Side-chain replacements in a nanobody against a STAS domain-containing protein

The target is a STAS domain-containing protein from Alphaproteobacteria: MVSVRKEAIVTIEGTLGVKDSKDIGQRLYEALDKHECVTIDVHEQAECSIGIVQIIISAQRTARHLGRELRLADTPSPAFKTILIRAGLLSPDGGARTEEEQFWVSSAAELDRELDGVTS

The starting nanobody, numbered sequentially rather than by an antibody scheme: QVKLEESGGGLVQAGRSLRLSCAASEHIDDFFIMGWFRQAPGKERESVAVIYIGGDSTSYADSVKGRFTISRDNAKKTLYLQMNSLKPEDTAVYYCAAYRGYYSNRLSWGQGTQVTVSS

The predicted pose of the binder on its target:
């Protein structure tokens, strides 16, 4: 009996260009508008795209505005972690001390394990 | 960074009740999940009860259903756990935890309060 929250998974894959950013942003907005929880699954090819960080940050703002949960499916690859460090979203050593930094290094699976026993 | 401080623990005889409180340093109305967890000696920490922002829906571990009640008071920035019909197996350190959901993927934790239930 698991009906406490409805979740949508939005998969972002392939190398992203300028056109793709608008389409993905619209998909994320629609998912957040329709679902209490959205999990973003960024595939390896998309992680290297410079626009991916801005897309996710925009989705965080939307989630806050609509009162929704937003999560990342996986922890960042080493290449993506380098991008996050250069963007100032992680500490120079790749660590995460603030709640905002922790967003980027935690995964939906980790949170689900912490809540296991009451949400399953 | 929210700070959570638990209180209300103590030594109590089996069959009696306790009420735990968790005071938050910030408004709690935008926390997507708040909850109570516990860790008994030599065991892993386990979830006990959670309450959701979106309508005060609640969920409980099977071992406490019908005996424990989670609630919150947004005006007082406080989360509660009413624990009735306490049993020796409820003996543990109880932790308050909270999660904002829109820019944090991790629970924020309090330091814990000891509950000891004697037979």
């Amino acid at each position: 009996m698991v009906s406490v929250r409805k979740e949508a998974i939005v998969t972002i894959e392939g190398t992203l260009g300028v056109k793709d950013s608008k389409d993905i942003g619209q998909r994320l907005y629609e998912a957040l508008d329709k679902h209490e929880c959205v999990t973003i699954d960024v595939h390896e090819q998309a992680e290297c795209s410079i626009g991916i960080v801005q897309i996710i940050i925009s989705a965080q703002r939307t989630a806050r505005h609509l009162g929704r949960e937003l999560r990342l499916a996986d922890t960042p690859s080493p290449a993506f972690k380098t991008i996050l460090i250069r963007a100032g979203l992680l500490s120079p050593d790749g660590g995460a001390r603030t709640e905002e930094e922790q967003f980027w290094v935690s995964s939906a699976a980790e949170l689900d394990r912490e809540l296991d026993g009451v949400t399953s | 960074q929210v700070k959570l401080e638990e209180s209300g623990g103590g030594l109590v005889q089996a069959g009696r009740s306790l009420r735990l409180s968790c005071a938050a340093s910030e408004h709690i109305d935008d926390f997507f999940i708040m909850g109570w967890f516990r860790q008994a000696p030599g065991k892993e920490r386990e979830s006990v009860a959670v309450i959701y922002i979106g309508g005060d829906s609640t969920s409980y571990a099977d071992s406490v259903k019908g005996r424990f009640t989670i609630s919150r008071d947004n005006a007082k920035k406080t989360l509660y756990l009413q624990m009735n019909s306490l049993k020796p197996e409820d003996t543990a350190v109880y932790y308050c935890a909270a999660y904002r959901g829109y820019y944090s993927n991790r629970l924020s934790w309090g330091q814990g309060t000891q509950v000891t239930v004697s037979s």

All structures and effects described here are computed from predicted models of the binding interface, not measured.

The first mutant changes the binder by S to N at position 59 in CDR2 and Y to S at position 99 in CDR3. The starting design has no reliable placement on the target, so neither old residue has assignable contacts. With these replacements, predicted binding gets worse. The mutant cannot be placed either, leaving the cause unknown, and the starting design remains the parent sequence.

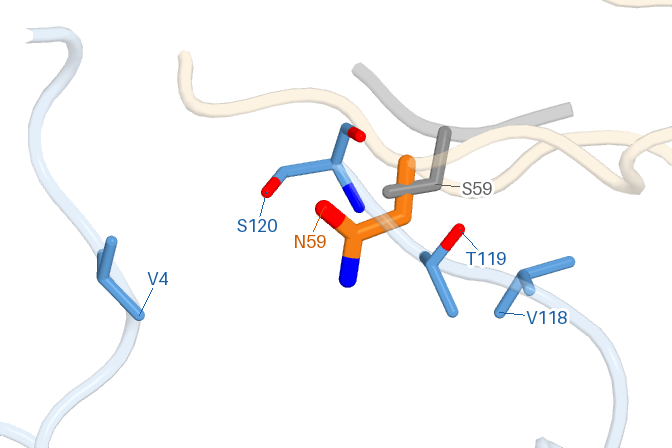
S to N at position 59 near target V4, V118, T119 and S120, with the old side chain gray, the new one orange and target residues blue. Only one of the repeated predictions is pictured each time, with dashes for its possible hydrogen bonds; the text counts only contacts that most of the models share.

The next mutant combines S to D at position 59 with Y to L at position 102 in CDR3, again with no known partners for the old residues. Modelled binding deteriorates relative to the parent sequence. One replacement adds a charge and the other removes a ring, but without a dependable pose neither can be blamed.

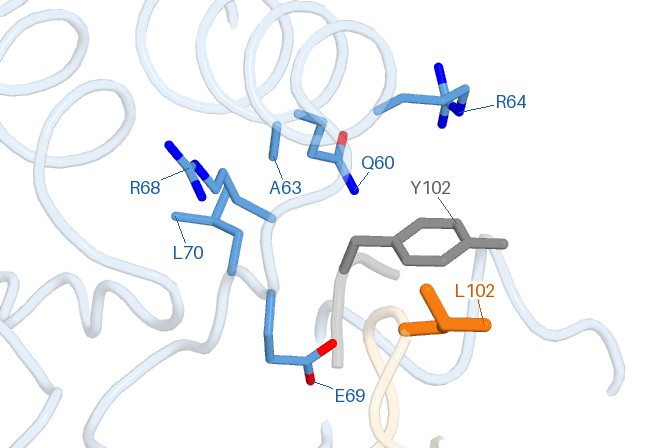
Y to L at position 102, with target Q60, A63, R64 and R68 to L70.

Y to M at position 103 and N to K at position 105 alter two CDR3 residues whose contacts are likewise undefined. For binding to the target, the pair is predicted to be harmful. The complex stays unresolved and offers no explanation.

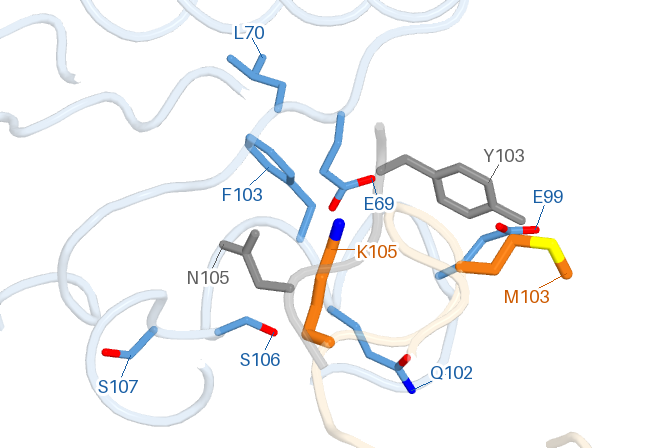
Y to M at position 103 and N to K at position 105, with target residues including E99, Q102 and F103.

The binder is next changed by Y to R at position 52 in CDR2 and G to D at position 101 in CDR3, neither of which has established contacts. What follows is a predicted impairment. Both replacements introduce charge, but no trustworthy model shows where it ends up.

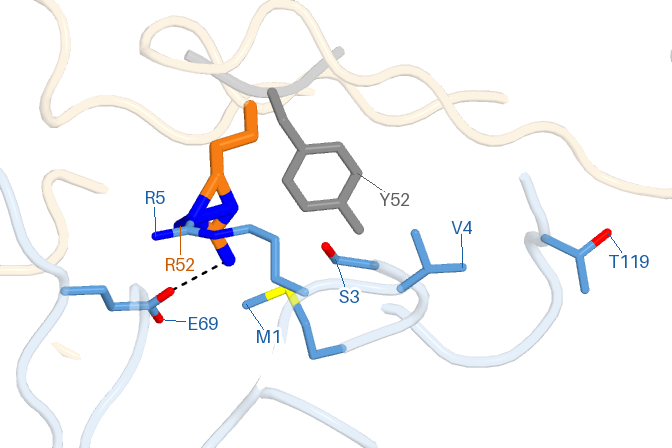
Y to R at position 52, with target residues including V4, R5 and E69.

S to A at position 59 is now made alone, removing the hydroxyl from a serine with no assigned partner. Predicted binding gets better. The binder takes up a defined pose, with A59 resting against target V118 and T119. A small nonpolar side chain probably suits these methyl-bearing neighbors, consistent with the poorer showing of the mutants containing N or D here. This mutant becomes the parent sequence.

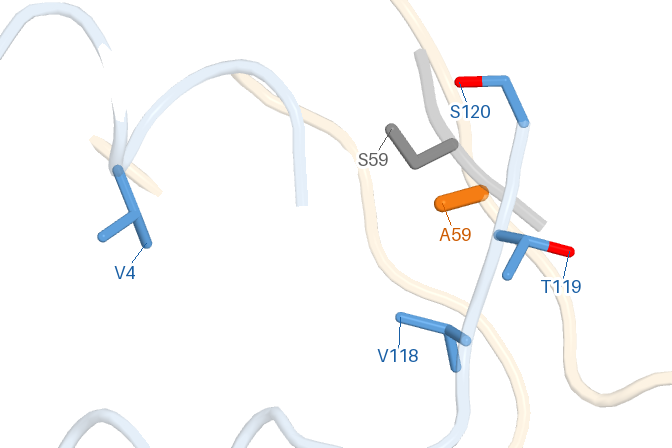
S to A at position 59, with target V4, V118, T119 and S120.

R to K at position 100 and Y to F at position 103 are both conservative replacements in CDR3. In the parent sequence, R100 forms a salt bridge with target E99, and Y103 lies against target E99 and E100. Computed binding deteriorates, and the pose becomes uncertain. Lysine keeps the charge but lacks arginine's broad hydrogen-bonding group, which may matter, although the two replacements are not separated.

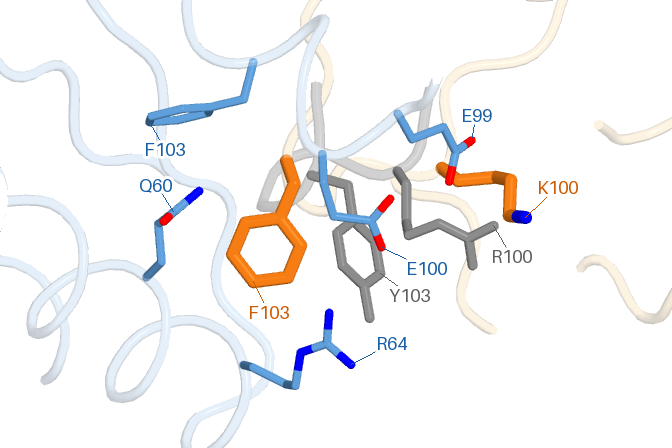
R to K at position 100 and Y to F at position 103, with target Q60, R64, E99, E100 and F103.

Another mutant carries T to Q at position 58 in CDR2 and Y to H at position 99. T58 only grazes target S120, while Y99 hydrogen-bonds to target E69 and leans on both that residue and L111. For predicted binding, the pair is essentially inconsequential. Q58 stays peripheral, H99 keeps the hydrogen bond and the leucine contact, and binder N105 now meets target S107. Histidine seems able to cover tyrosine's main roles, but the parent sequence is retained.

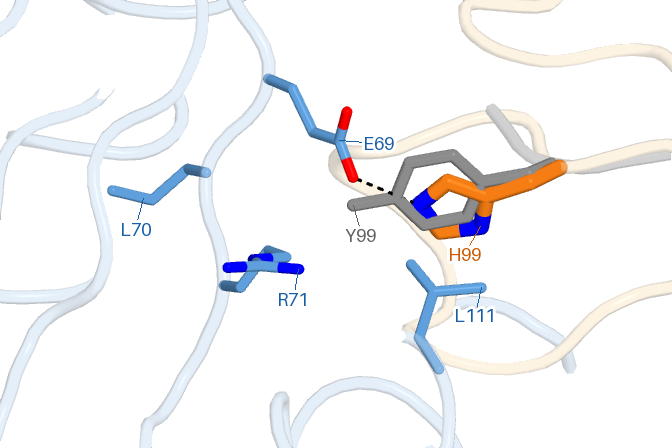
Y to H at position 99, with target E69, L70, R71 and L111.

The binder is then changed by F to N at position 31 in CDR1 and Y to F at position 103. F31 has no lasting contact with the target, and Y103 sits against target E99 and E100. What follows is a large predicted enhancement.

N31 brushes target R64 and G67, and binder F103 lies against target Q60 and E100. Binder F32 leaves target G67 to E69, while binder I33 and I53 reach target E69 and R68, respectively, and framework S47 hydrogen-bonds to the backbone of target E114. Removing an unused ring from CDR1 may let the loops settle differently. Y to F also appeared in a poorer mutant, so its own value is unclear. Both replacements are carried forward.

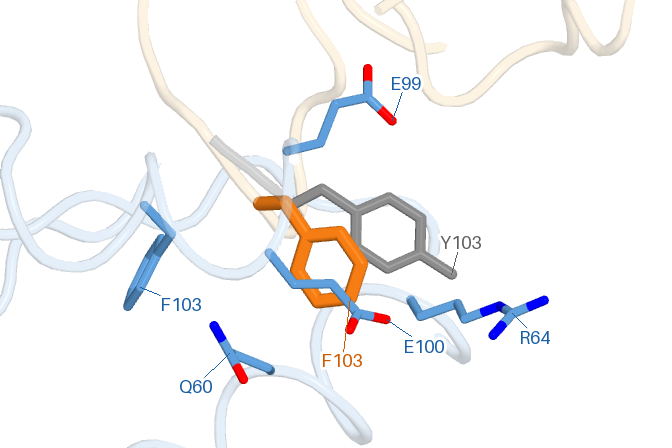
Y to F at position 103, with target Q60, R64, E99, E100 and F103.

I to N at position 33 puts an amide in place of a hydrophobic CDR1 side chain that rests on target E69. Here, modelled binding gets worse. N33 does hydrogen-bond to that glutamate, but binder N105 loses its bond to the backbone of target E99. The new bond probably fails to repay the lost packing and the cost of stripping water from polar groups.

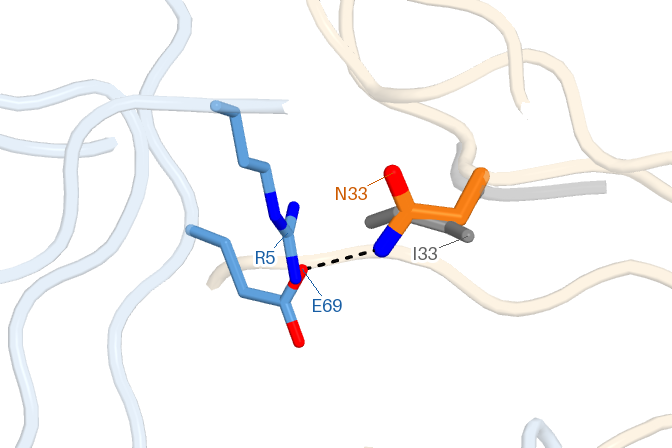
I to N at position 33, with target R5 and E69.

Y to F at position 99 is next paired with Y to L at position 102. Y99 hydrogen-bonds to target E69 and contacts E69, L111 and L115, while Y102 covers target A63 and R64. Predicted binding deteriorates sharply, and no credible pose remains. Phenylalanine cannot make the hydrogen bond that histidine preserved, and leucine lacks a flat aromatic face. Either loss could be responsible.

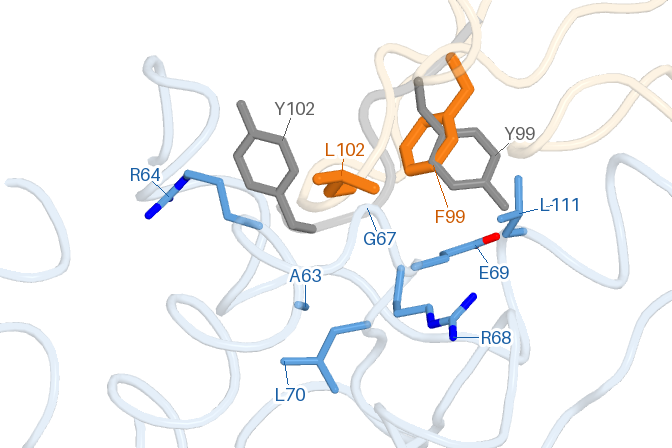
Y to F at position 99 and Y to L at position 102, with target residues including A63, R64, E69 and L111.

Y to R at position 99 and S to R at position 104 add two positive charges to CDR3. Y99 spans target E69, L111 and L115, and S104 hydrogen-bonds to the backbone of target L70 while touching R71. For binding, the combination is computed to be harmful.

The pose shifts. R99 forms salt bridges with target E69 and E114 and still touches both leucines, while R104 turns to target E99 and Q102. Binder Y52 loses target V4, and binder S47 trades backbone bonds with target E114 and D116 for one with L115. The salt bridges apparently do not compensate for the rearrangement.

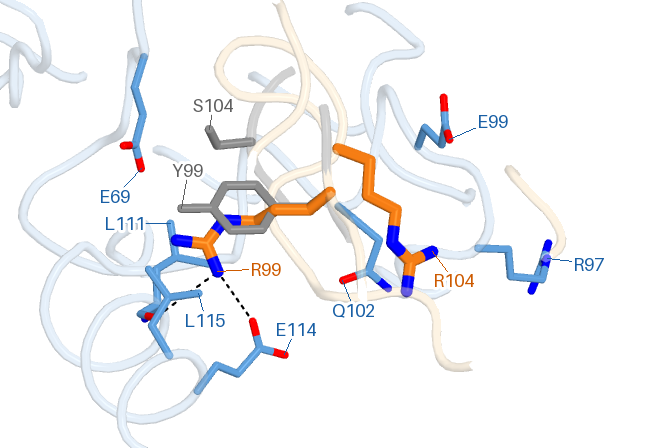
Y to R at position 99 and S to R at position 104, with the old binder laid onto the new pose and target residues including E69, E99, Q102 and E114.

The binder is changed by S to N at position 104 alone, where serine engages target L70 and R71. What follows is no net predicted effect. N104 gives up both contacts and merely skims target F103, which suggests that the serine side chain contributes little. The parent sequence stays.

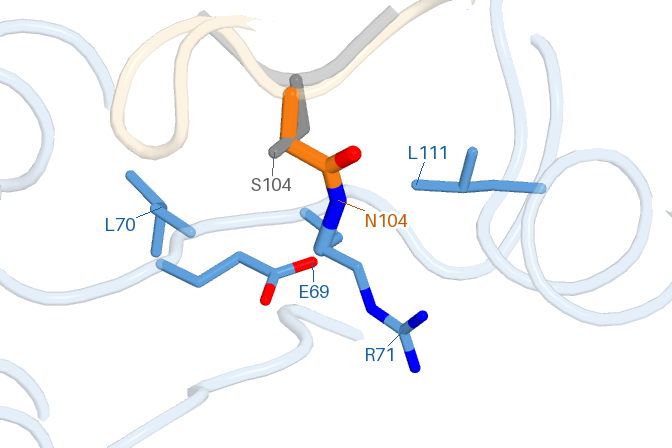
S to N at position 104, with target E69, L70, R71 and L111.

A to T at position 59 comes together with R to K at position 100. A59 nestles among target V4, V118 and T119, and R100 pairs with target E99. With these replacements, binding is expected to get worse. K100 keeps the salt bridge, but T59 retains only target V4, and framework Y60 loses its backbone hydrogen bond with target T119. Branched threonine may hold the target's tail away, though the lysine could also contribute.

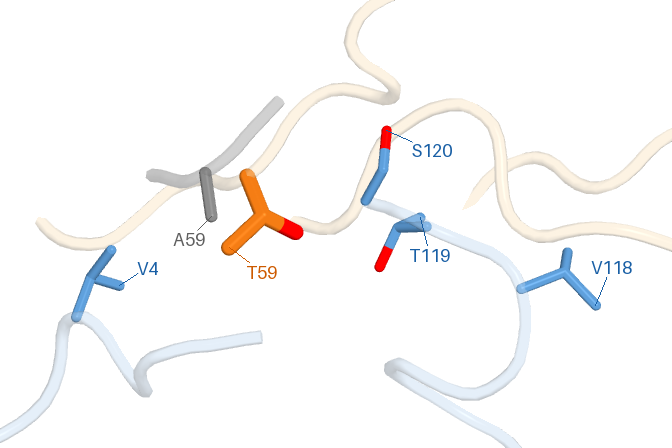
A to T at position 59, with target V4, V118, T119 and S120.

The next replacements are Y to E at position 52 and G to Y at position 101. Y52 lies along target V4 and R5, and G101 shares a backbone hydrogen bond with target L70. Modelled binding deteriorates greatly, and the binder can no longer be placed reliably. Glutamate removes an aromatic surface, and a ring at 101 may obstruct the close approach of the backbones. The earlier mutant at these same positions also fell back, but neither separates their effects.

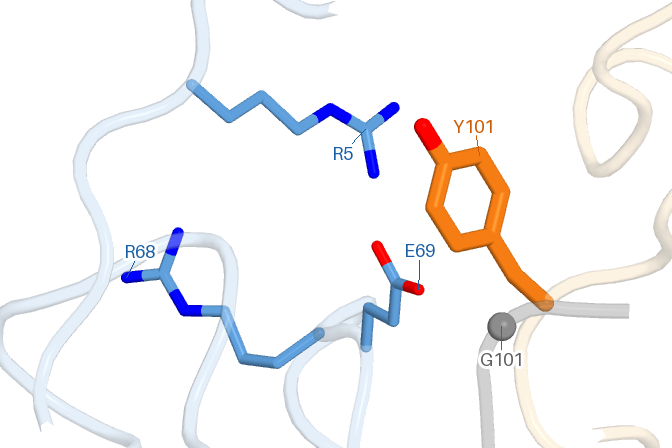
G to Y at position 101, with target R5, R68 and E69.

S to G at position 104 accompanies R to K at position 106, also in CDR3. S104 contacts target L70 and R71, whereas R106 only brushes target Q102 and S106. For predicted binding, the pair is beneficial. G104 bonds to target L70 backbone to backbone, binder F103 gains contact with the target's own F103, and K106 stays marginal, near target S106 and E110. Glycine's flexibility may let the loop seat more closely, though its share is not isolated. Both replacements enter the parent sequence.

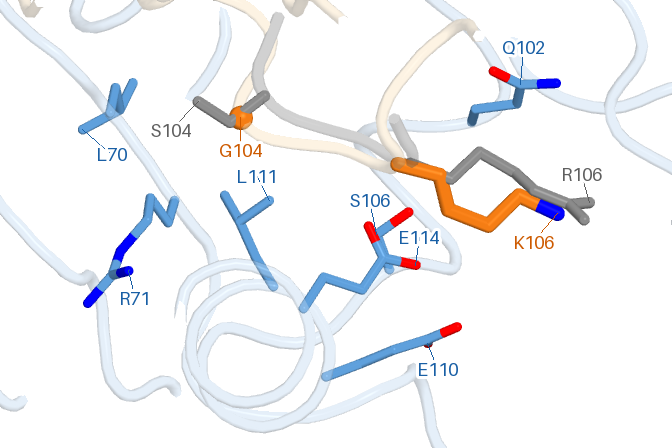
S to G at position 104 and R to K at position 106, with target residues including L70, R71, Q102, S106 and E110.

The binder is now changed by F to R at position 103 and N to D at position 105. Its F103 contacts target Q60, E99, E100 and F103, while N105 hydrogen-bonds to the backbone of target E99 and touches Q102. What follows is a severe predicted impairment. R103 forms salt bridges with target E99 and E100 but comes close to positive R64, and D105 approaches negative target E69. The bond from G104 to target L70 also disappears. Repulsion and lost aromatic packing probably outweigh the new ion pairs.

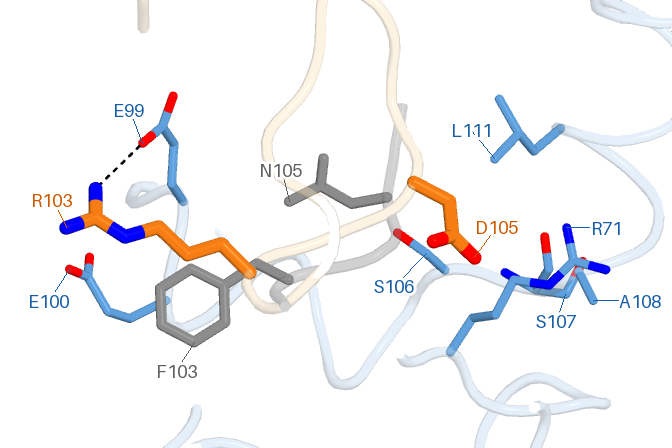
F to R at position 103 and N to D at position 105, with target residues including R71, E99, E100, S106 and L111.

V to I at position 50 and G to I at position 55 both enlarge CDR2 residues. V50 scarcely reaches target L115 and V118, and G55 has no steady partner. With this pair, computed binding gets better. I50 now fits against both hydrophobic residues, I55 meets target E36, and binder N31 settles onto target R64. Binder I53 releases target G67 and R68, and A59 releases target V4, but the added nonpolar contact plausibly outweighs these losses. Both isoleucines are carried forward.

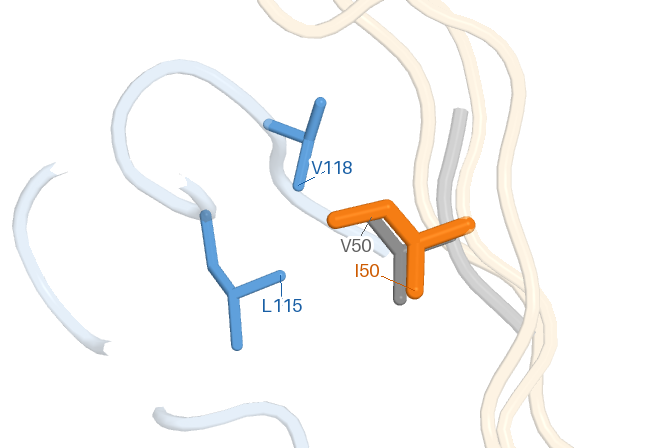
V to I at position 50, with target L115 and V118.

L to I at position 107 moves the branch point of a CDR3 side chain that rests on target E114. Predicted binding deteriorates sharply against the parent sequence. I107 reaches target L111 and L115 as well as E114, but the pose shifts. Despite new hydrogen bonds elsewhere, binder S47, I50 and Y52 lose target D116, V118 and V4, respectively. Branching next to the backbone may reshape the loop, so that a local gain disturbs the wider fit.

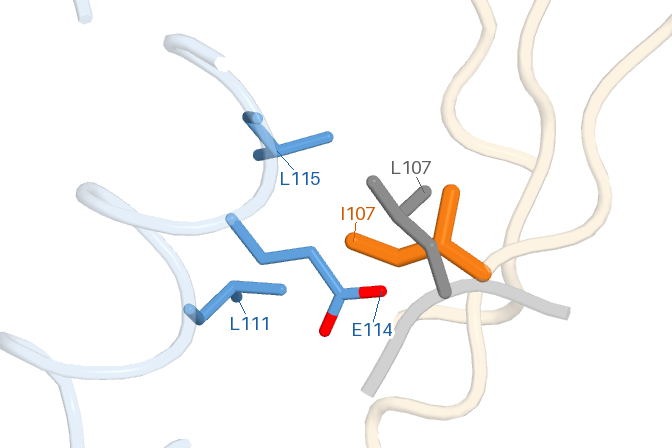
L to I at position 107, with target L111, E114 and L115.

Y to M at position 102 is combined with L to Y at position 107. Y102 lies over target A63 and R64, and L107 against target E114. For binding, this pair is predicted to be very harmful, leaving no dependable pose. The loss of the ring at 102 or the extra bulk at 107 could each explain it, in keeping with the other mutants at these positions.

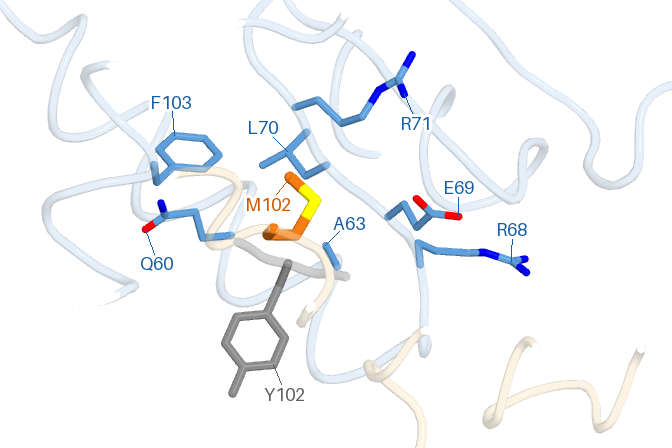
Y to M at position 102, with the mutant laid onto the earlier design's pose and target residues including Q60, A63, E69 and L70.

The best design overall is the mutant that introduced I50 and I55, which also inherits N31, A59, F103, G104 and K106. It has a confidently modelled interface and is predicted to bind far better than the starting design.

Its sequence is: QVKLEESGGGLVQAGRSLRLSCAASEHIDDNFIMGWFRQAPGKERESVAIIYIGIDSTAYADSVKGRFTISRDNAKKTLYLQMNSLKPEDTAVYYCAAYRGYFGNKLSWGQGTQVTVSS

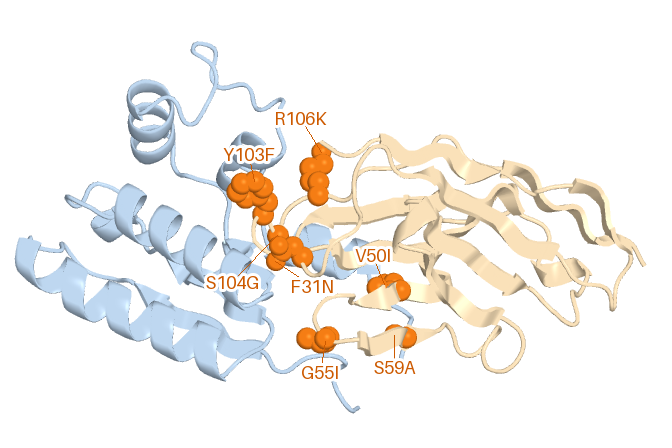
The whole final complex, with the target pale blue, the binder pale orange and side chains that differ from the start as orange spheres.

The predictions favor a binder whose CDR3 carries the center of the interface, with glycines at 101 and 104 bonding to the backbone of target L70. Position 99 suits a ring that can hydrogen-bond to target E69 while touching L111, either tyrosine or, in an earlier parent sequence, histidine. The favored design also has arginine at 100 for target E99, tyrosine at 102 over target A63 and R64, phenylalanine at 103 against target Q60 and F103, and neutral asparagine at 105. Most of these preferences rest on paired replacements.

Around that center, the models favor closely sized nonpolar side chains: alanine at 59 against target V118 and T119, leucine at 107 against target E114, and isoleucine at 33 against target E69, each supported by a single replacement. Paired replacements point to isoleucines at 50 and 55, tyrosine at 52 and asparagine at 31. Framework S47, Y60 and K65 add hydrogen bonds to the target's tail.

The predictions argue against enlarging position 59 or 101, giving up the ring at 102, changing the branching at 107, and adding charges to CDR3 where the target's acidic and basic residues lie close together. In these models, a new salt bridge or hydrogen bond is a poor trade when it displaces the packing and backbone contacts already in place.